Interviewer: What is the target?

Designer: A bacterial HNH endonuclease, possibly just one domain of it.

Interviewer: The target sequence is MSFILVKNKNNTTGKTLPTGYTSWLDFWEKSKRKKALVCERMLCKNTAEVGGHVIKSGEGNKEYILPLCKDCNHTSNIEEFKAWESDLIAVKN

The starting nanobody is EVQLVESGGGLVQAGDSLRLSCTASGRTSGILLMAWFRQAPGKEREFVSVILLRNGTTDYADSVRGRFSISADSAKNTVYLQMNSLKPEDTAVYYCAVRGLYGSGSGYYRKDYDHWGQGTQVTVSS

The predicted pose of the binder on its target:
């Protein structure tokens, strides 16, 4: 199991939270059957606060949800970062 | 730089309880997660339970949910695993692990943890 490079998908308009979830973080937790404990940006020390929308480097625009703190999910963070691929959950079209 | 000492293992009968302890010493600032893993003979080391020290959030493997309870005394840098209703399939070496400043990941995988104890044996006879 290895890490991958991802980056924030800053424009998520048109992506609708599926029925039955209270947030994208809740969506991630129920889909993984795990609690989101920590921000999943590698080396971040903060707790998870949001389900951040990310894209994998080299996969085009397919979106995934990754637990992030608000600082790491901020729109000013445009650079690629490391995350574990197993921590991603795909967003359906 | 971080040292972890587990204690409380032993031989018990099915249905019994045990309480494991793990104390962290050394460079303990910045420990974010403390967890228990276990390894049965011939199997991979598997996740048992985790606690997020900042807010006390806990989680458990499905195989132990409802029977095991993790707690922490952050003043003592100590985590506990209360194991109730023990079964023979709980027989394993139990390892304490911490995710510190340089760890990464969700906290559910062996790779997410950067410091490990030497383990304490728990044996549950039928």
């Amino acid at each position: 199991m290895s890490f991958i490079l991802v980056k924030n998908k800053n424009n998520t308009t048109g992506k609708t939270l599926p029925t039955g979830y209270t947030s994208w973080l809740d969506f991630w937790e129920k889909s993984k059957r795990k609690k989101a404990l920590v921000c999943e940006r590698m080396l971040c020390k903060n707790t998870a606060e949001v389900g951040g929308h990310v894209i994998k480097s080299g996969e085009g625009n397919k979106e995934y949800i990754l637990p992030l703190c608000k600082d790491c999910n901020h729109t000013s963070n445009i650079e690629e970062f490391k995350a574990w691929e197993s921590d991603l959950i795909a967003v359906k079209n | 730089e971080v040292q972890l000492v587990e204690s409380g293992g032993g031989l018990v009968q099915a249905g019994d309880s045990l309480r494991l302890s793990c104390t962290a010493s050394g460079r303990t600032s910045g420990i974010l997660l403390m967890a228990w893993f276990r390894q049965a003979p011939g199997k991979e080391r598997e996740f048992v339970s985790v606690i997020l020290l900042r807010n006390g959030t806990t989680d458990y493997a499905d195989s132990v949910r409802g029977r095991f309870s993790i707690s922490a005394d952050s003043a003592k840098n100590t985590v506990y695993l209360q194991m109730n209703s023990l079964k023979p399939e709980d027989t394993a070496v139990y390892y304490c692990a911490v995710r510190g400043l340089y760890g990464s990941g969700s906290g559910y995988y062996r790779k997410d943890y950067d410091h490990w104890g030497q383990g304490t044996q728990v044996t549950v006879s039928s």

Where does it sit?

Designer: Mainly along the target's loop from Lys34 to Lys45, reaching Trp84 and Asp87 nearby. Numbering is sequential along each chain, not an antibody scheme. All structures and outcomes here are computed predictions, untested by experiment.

Interviewer: Does L101Q/G105E reduce the binder's affinity?

Designer: Yes, sharply, in the prediction, and no reliable pose emerges. In CDR3, Leu101 rests against the target's Lys45, while Gly105 skims its Glu40 and Asp87. A glutamate there may be crowded and repelled, though either substitution could be responsible.

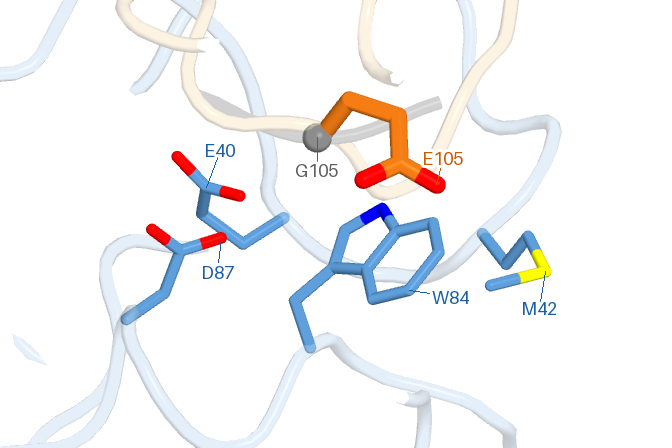
G105E on the earlier pose near target Glu40, Trp84 and Asp87, with the old side chain gray, the new orange and target residues blue. In every panel, a dashed line is a polar contact in that particular model; a bond that most other predictions lack is treated as absent in the text.

Interviewer: If Y102F/Y108A were adopted, would it be worth keeping?

Designer: No, predicted binding collapses, leaving no trustworthy pose. The binder's Tyr102 only grazes target Leu43, but Tyr108 lies against target Lys34 and Leu37 and hydrogen-bonds to the Lys35 backbone. Losing that ring is the likelier cause.

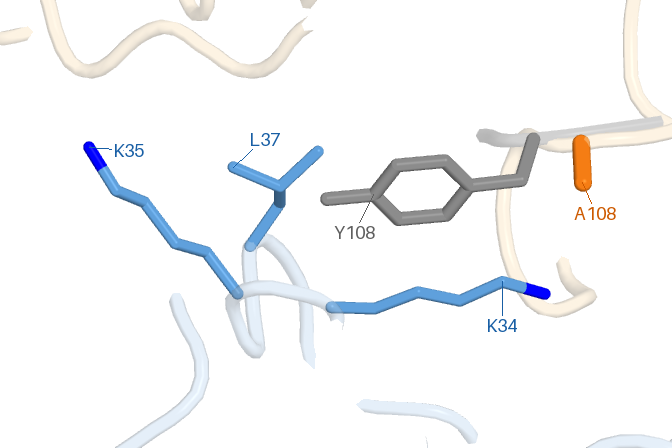
Y108A on the earlier pose, beside target Lys34, Lys35 and Leu37.

Interviewer: Suppose someone swaps in L32V/G105P/Y108D. Is that an upgrade?

Designer: No, a large predicted downgrade, with the placement uncertain. Valine shortens CDR1's Leu32, which touches target Val38; proline constrains CDR3; and aspartate replaces Tyr108's ring with a charge. Their effects can't be separated.

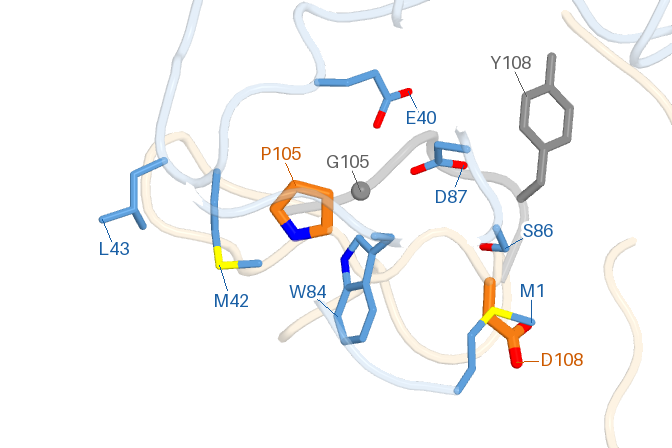
G105P/Y108D on the earlier pose, with target Glu40, Met42, Trp84 and Asp87.

Interviewer: I'm tempted to drop L33G/Y102K. Would I miss a better binder?

Designer: No, drop it; modelled binding falls steeply and no clear pose remains. Glycine removes the side chain that CDR1's Leu33 sets against target Leu37, and lysine brings a charge near target Leu43. Both may suit those hydrophobic neighbors poorly.

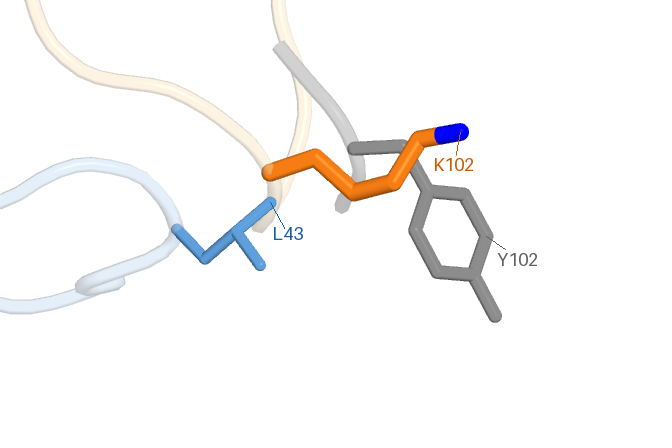
Y102K on the earlier pose, next to target Leu43.

Interviewer: Does the L33N/Y109N mutant bind more tightly than the incumbent?

Designer: No, far less tightly by prediction, without a dependable pose. Asparagine is a polar substitute for Leu33 against target Leu37, and probably too short to reproduce Tyr109's hydrogen bond to target Lys34.

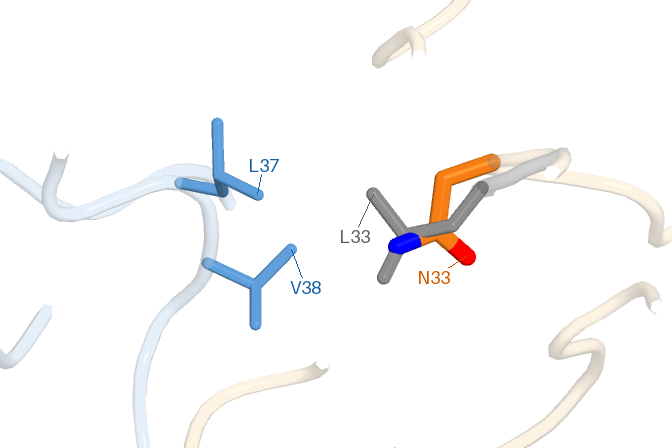
L33N on the earlier pose, near target Leu37 and Val38.

Interviewer: Does L33R/T58Q/Y108D reduce affinity?

Designer: Yes, heavily in the model, which finds no convincing pose. Charges replace Leu33 and Tyr108, both partners of target Leu37, plausibly spoiling that hydrophobic patch. CDR2's Thr58 bonds to target Lys35 through its backbone, which glutamine could in principle still do.

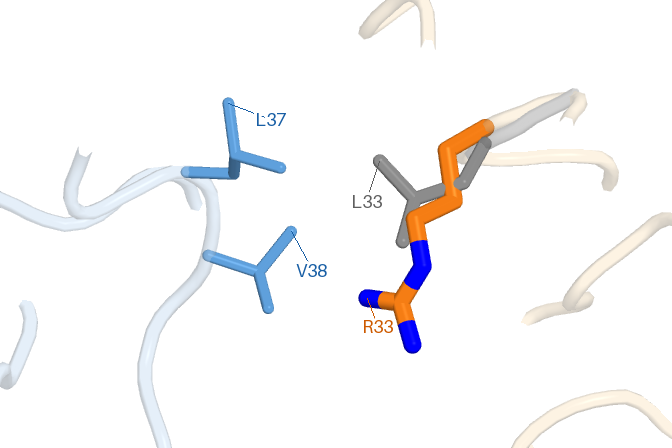
L33R on the earlier pose, facing target Leu37 and Val38.

Interviewer: Would L101F/K111L be worth keeping?

Designer: Yes, predicted binding improves, and this becomes the incumbent. Phe101 leans on target Lys45 as leucine did, perhaps offering its aliphatic stem a broader face. Leu111 gives up lysine's contacts with target Met1 and Trp84, and Thr58's bond to target Lys35 disappears. The contacts don't explain this gain.

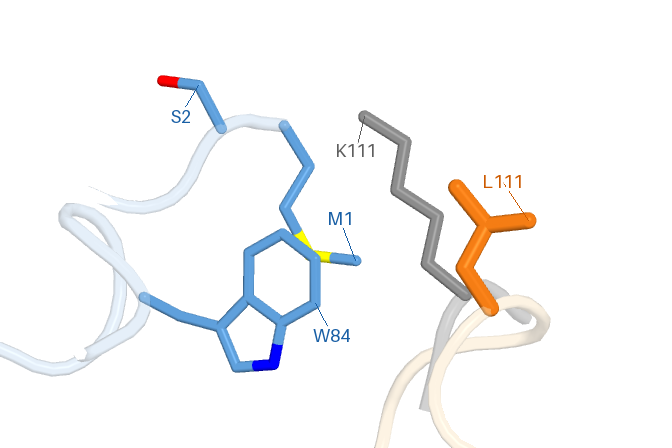
K111L, with target Met1, Ser2 and Trp84.

Interviewer: Would swapping in S104F/D112E be an upgrade?

Designer: Yes, a large predicted upgrade, and both substitutions carry forward. Ser104 merely brushes target Met42 and Trp84 in the incumbent. Phe104 nestles among target Phe3, Met42, Lys82, Ala83 and Trp84, and its backbone hydrogen-bonds to Trp84. Glu112 only grazes that tryptophan, as aspartate did, so I infer that filling a largely hydrophobic pocket matters most, though no mutant isolates it.

Elsewhere, the binder's Phe101 gains packing and a backbone bond with target Leu43, and Thr58's bond returns, while Leu32 and Arg54 lose contact with target Val38 and Thr47, respectively.

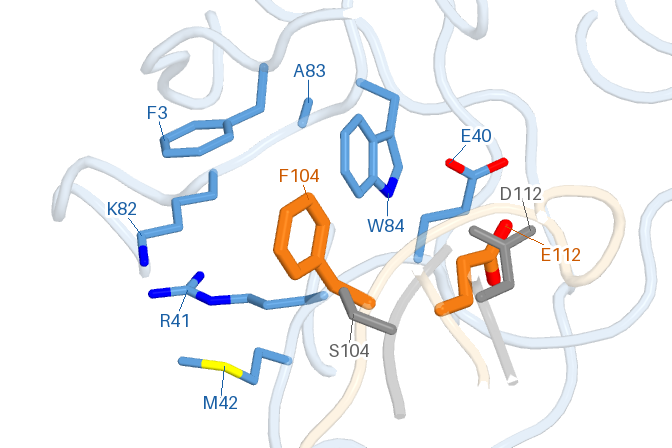
S104F/D112E among target Phe3, Met42, Lys82, Ala83 and Trp84.

Interviewer: Would dropping S106N/E112Y mean missing a better binder?

Designer: No, expected binding is much weaker, with no credible pose. The binder's Ser106 bonds to target Asp87 through both backbone and side chain, a geometry the longer asparagine may not fit. Tyrosine also adds bulk at 112, near target Trp84.

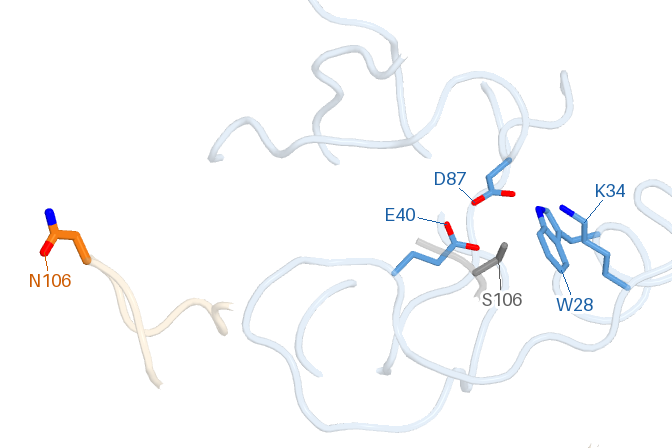
S106N on the earlier pose, near target Trp28, Lys34, Glu40 and Asp87.

Interviewer: Does L52V/S106N/E112Y bind more tightly than the incumbent?

Designer: No, far less tightly in the model. Asn106 makes no lasting contact, and Tyr112 skims target Val38 and Glu40 instead of Trp84, suggesting a displaced CDR3. In CDR2, Val52 keeps target Leu37 but loses Thr47. The binder's Thr57, Thr58 and Asp62 also lose their holds on target Leu37, Lys35 and Arg33, respectively.

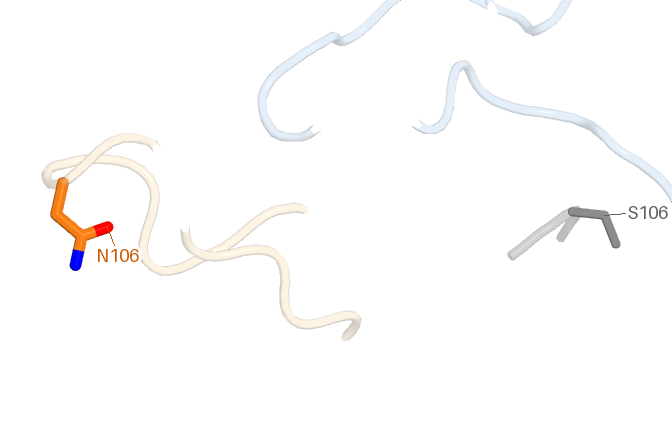
S106N with the old binder laid onto the new pose, where no target residue is close enough to draw.

Interviewer: Does G100L/F101Y/L111V reduce affinity?

Designer: No, it raises predicted affinity, giving a new incumbent. Tyr101 keeps phenylalanine's contacts with target Leu43 and Lys45. Val111 rests on target Trp84, as Leu111 does in the previous incumbent, and position 100 has no stable contact before or after.

The gains lie elsewhere: the binder's Leu32 and Arg54 recover target Val38 and Thr47, and Ser106 adds a backbone bond to target Glu40, although Tyr102 loses its packing on target Leu43. The substitutions may work by reshaping the loop.

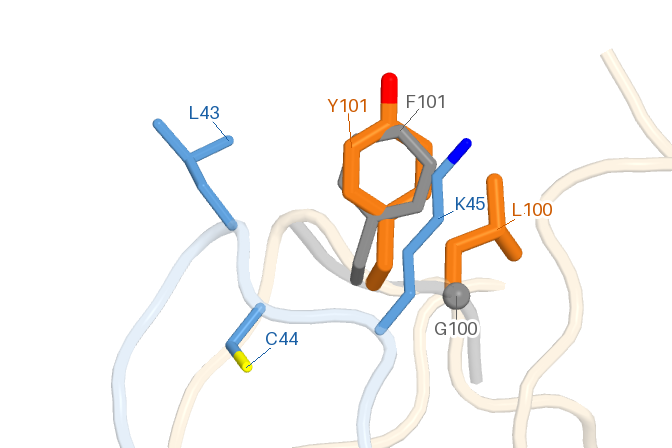
F101Y and G100L, with target Leu43, Cys44 and Lys45.

Interviewer: If L32R/S106H/Y109D were adopted, would it be worth keeping?

Designer: No, computed binding drops greatly and the pose is unresolved. Arginine brings positive charge near target Lys45, and histidine may crowd Ser106's bonds. Tyr109 now lies against target Met1, Trp84 and Asp87 and hydrogen-bonds to Lys34, Ser86 and Asp87. Aspartate would remove that ring and set acid beside acid.

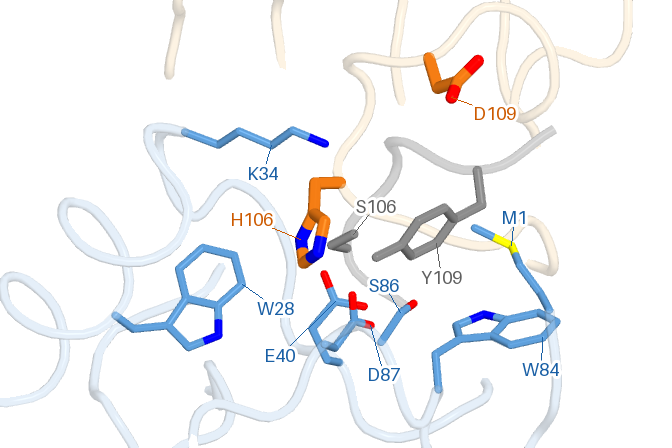
S106H/Y109D near target Lys34, Glu40, Trp84, Ser86 and Asp87.

Interviewer: Suppose someone swaps in Y101R/Y102F. An upgrade?

Designer: No, a major predicted downgrade. Arg101 still touches target Lys45, like charge against like, but loses both the packing and the backbone bond with Leu43. Phe102 only grazes that leucine, much as tyrosine does. The binder's Gly105 and Ser106 lose their backbone bonds to target Glu40, and Leu33 leaves target Leu37. I suspect the ring at 101 helps seat the loop.

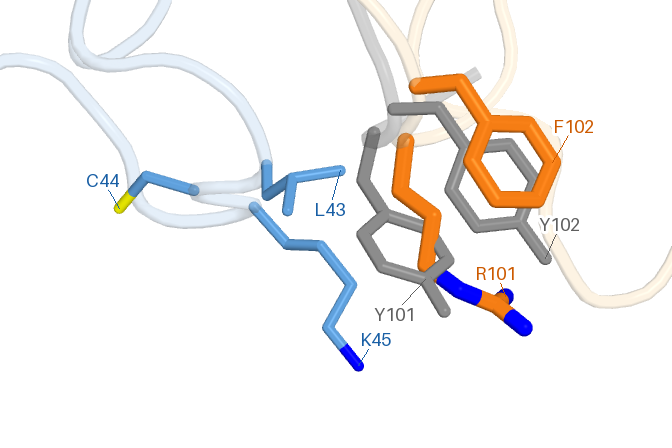
Y101R/Y102F beside target Leu43, Cys44 and Lys45.

Interviewer: I'm tempted to drop Y101R/G105S/Y109F. Would I miss anything?

Designer: No, predicted binding is far poorer, with no settled pose. Besides arginine replacing the ring at 101, serine adds a side chain where Gly105 pairs backbones with target Glu40, and phenylalanine removes Tyr109's hydrogen-bonding hydroxyl. Any could contribute.

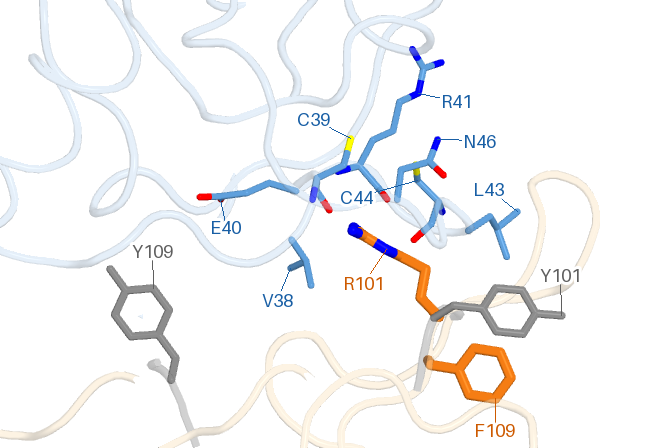
Y101R/Y109F on the earlier pose, with target Val38, Glu40, Leu43 and Cys44.

Interviewer: Does L32V/Y101R/G105P bind more tightly than the incumbent?

Designer: No, the model expects much looser binding and can't place it reliably. Valine may fall short of Leu32's partners, target Val38 and Lys45. Proline lacks a backbone NH and could disturb the pairing with target Glu40. With Y101R present again, neither can be singled out.

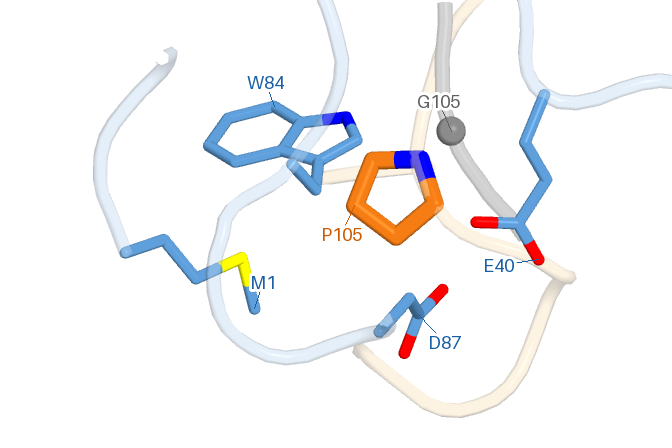
G105P near target Met1, Glu40, Trp84 and Asp87.

Interviewer: Does L32W/Y109S reduce affinity?

Designer: Yes, greatly, by prediction. Trp32 keeps target Val38 and Lys45 and adds Asn46, and the binder's Tyr102 regains target Leu43. But Ser109 retains only target Met1, losing the rest of tyrosine's packing and all its hydrogen bonds. The binder's Leu33 and Thr58 also lose their contacts. Those losses seem to outweigh the additions.

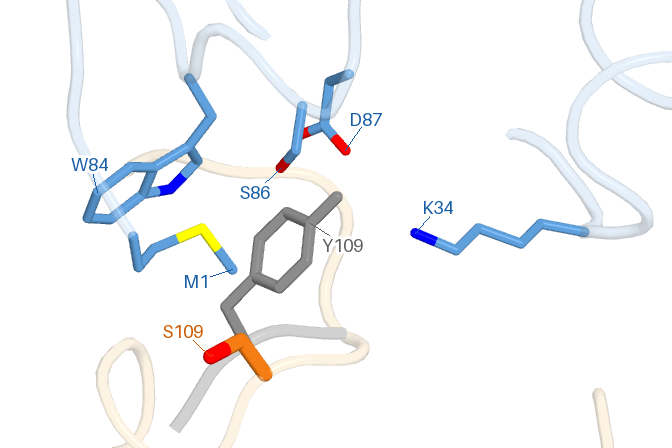
Y109S, with target Met1, Lys34, Trp84, Ser86 and Asp87.

Interviewer: Which design comes out best overall?

Designer: The one carrying G100L/L101Y/S104F/K111V/D112E relative to the start. It is predicted to bind far better, with a confidently modelled interface.

Its sequence is EVQLVESGGGLVQAGDSLRLSCTASGRTSGILLMAWFRQAPGKEREFVSVILLRNGTTDYADSVRGRFSISADSAKNTVYLQMNSLKPEDTAVYYCAVRLYYGFGSGYYRVEYDHWGQGTQVTVSS

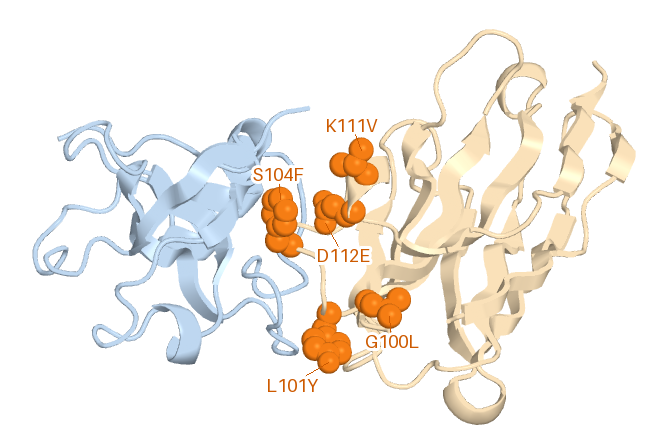
The final complex, target pale blue and binder pale orange, with side chains that differ from the start as orange spheres.

Interviewer: So what does this target want from a binder?

Designer: The predictions favor aromatic rings along CDR3: phenylalanine at 104 in the pocket by target Met42 and Trp84, tyrosine or phenylalanine at 101 against target Leu43 and Lys45, and tyrosines at 108 and 109 for both packing and hydrogen bonds. Between them, Gly105 and Ser106 are best left small, bonding to target Glu40 and Asp87. Valine at 111 and glutamate at 112 flank target Trp84.

They also favor hydrophobic cover for target Leu37 and Val38 from the binder's Leu32, Leu33, Val50 and Leu52, with Thr58 and Asp59 holding target Lys35.

They disfavor charged or small polar replacements for the contacting leucines and tyrosines, and added bulk at 105 or 106. Because every mutant combines substitutions, these preferences for individual positions remain inferences.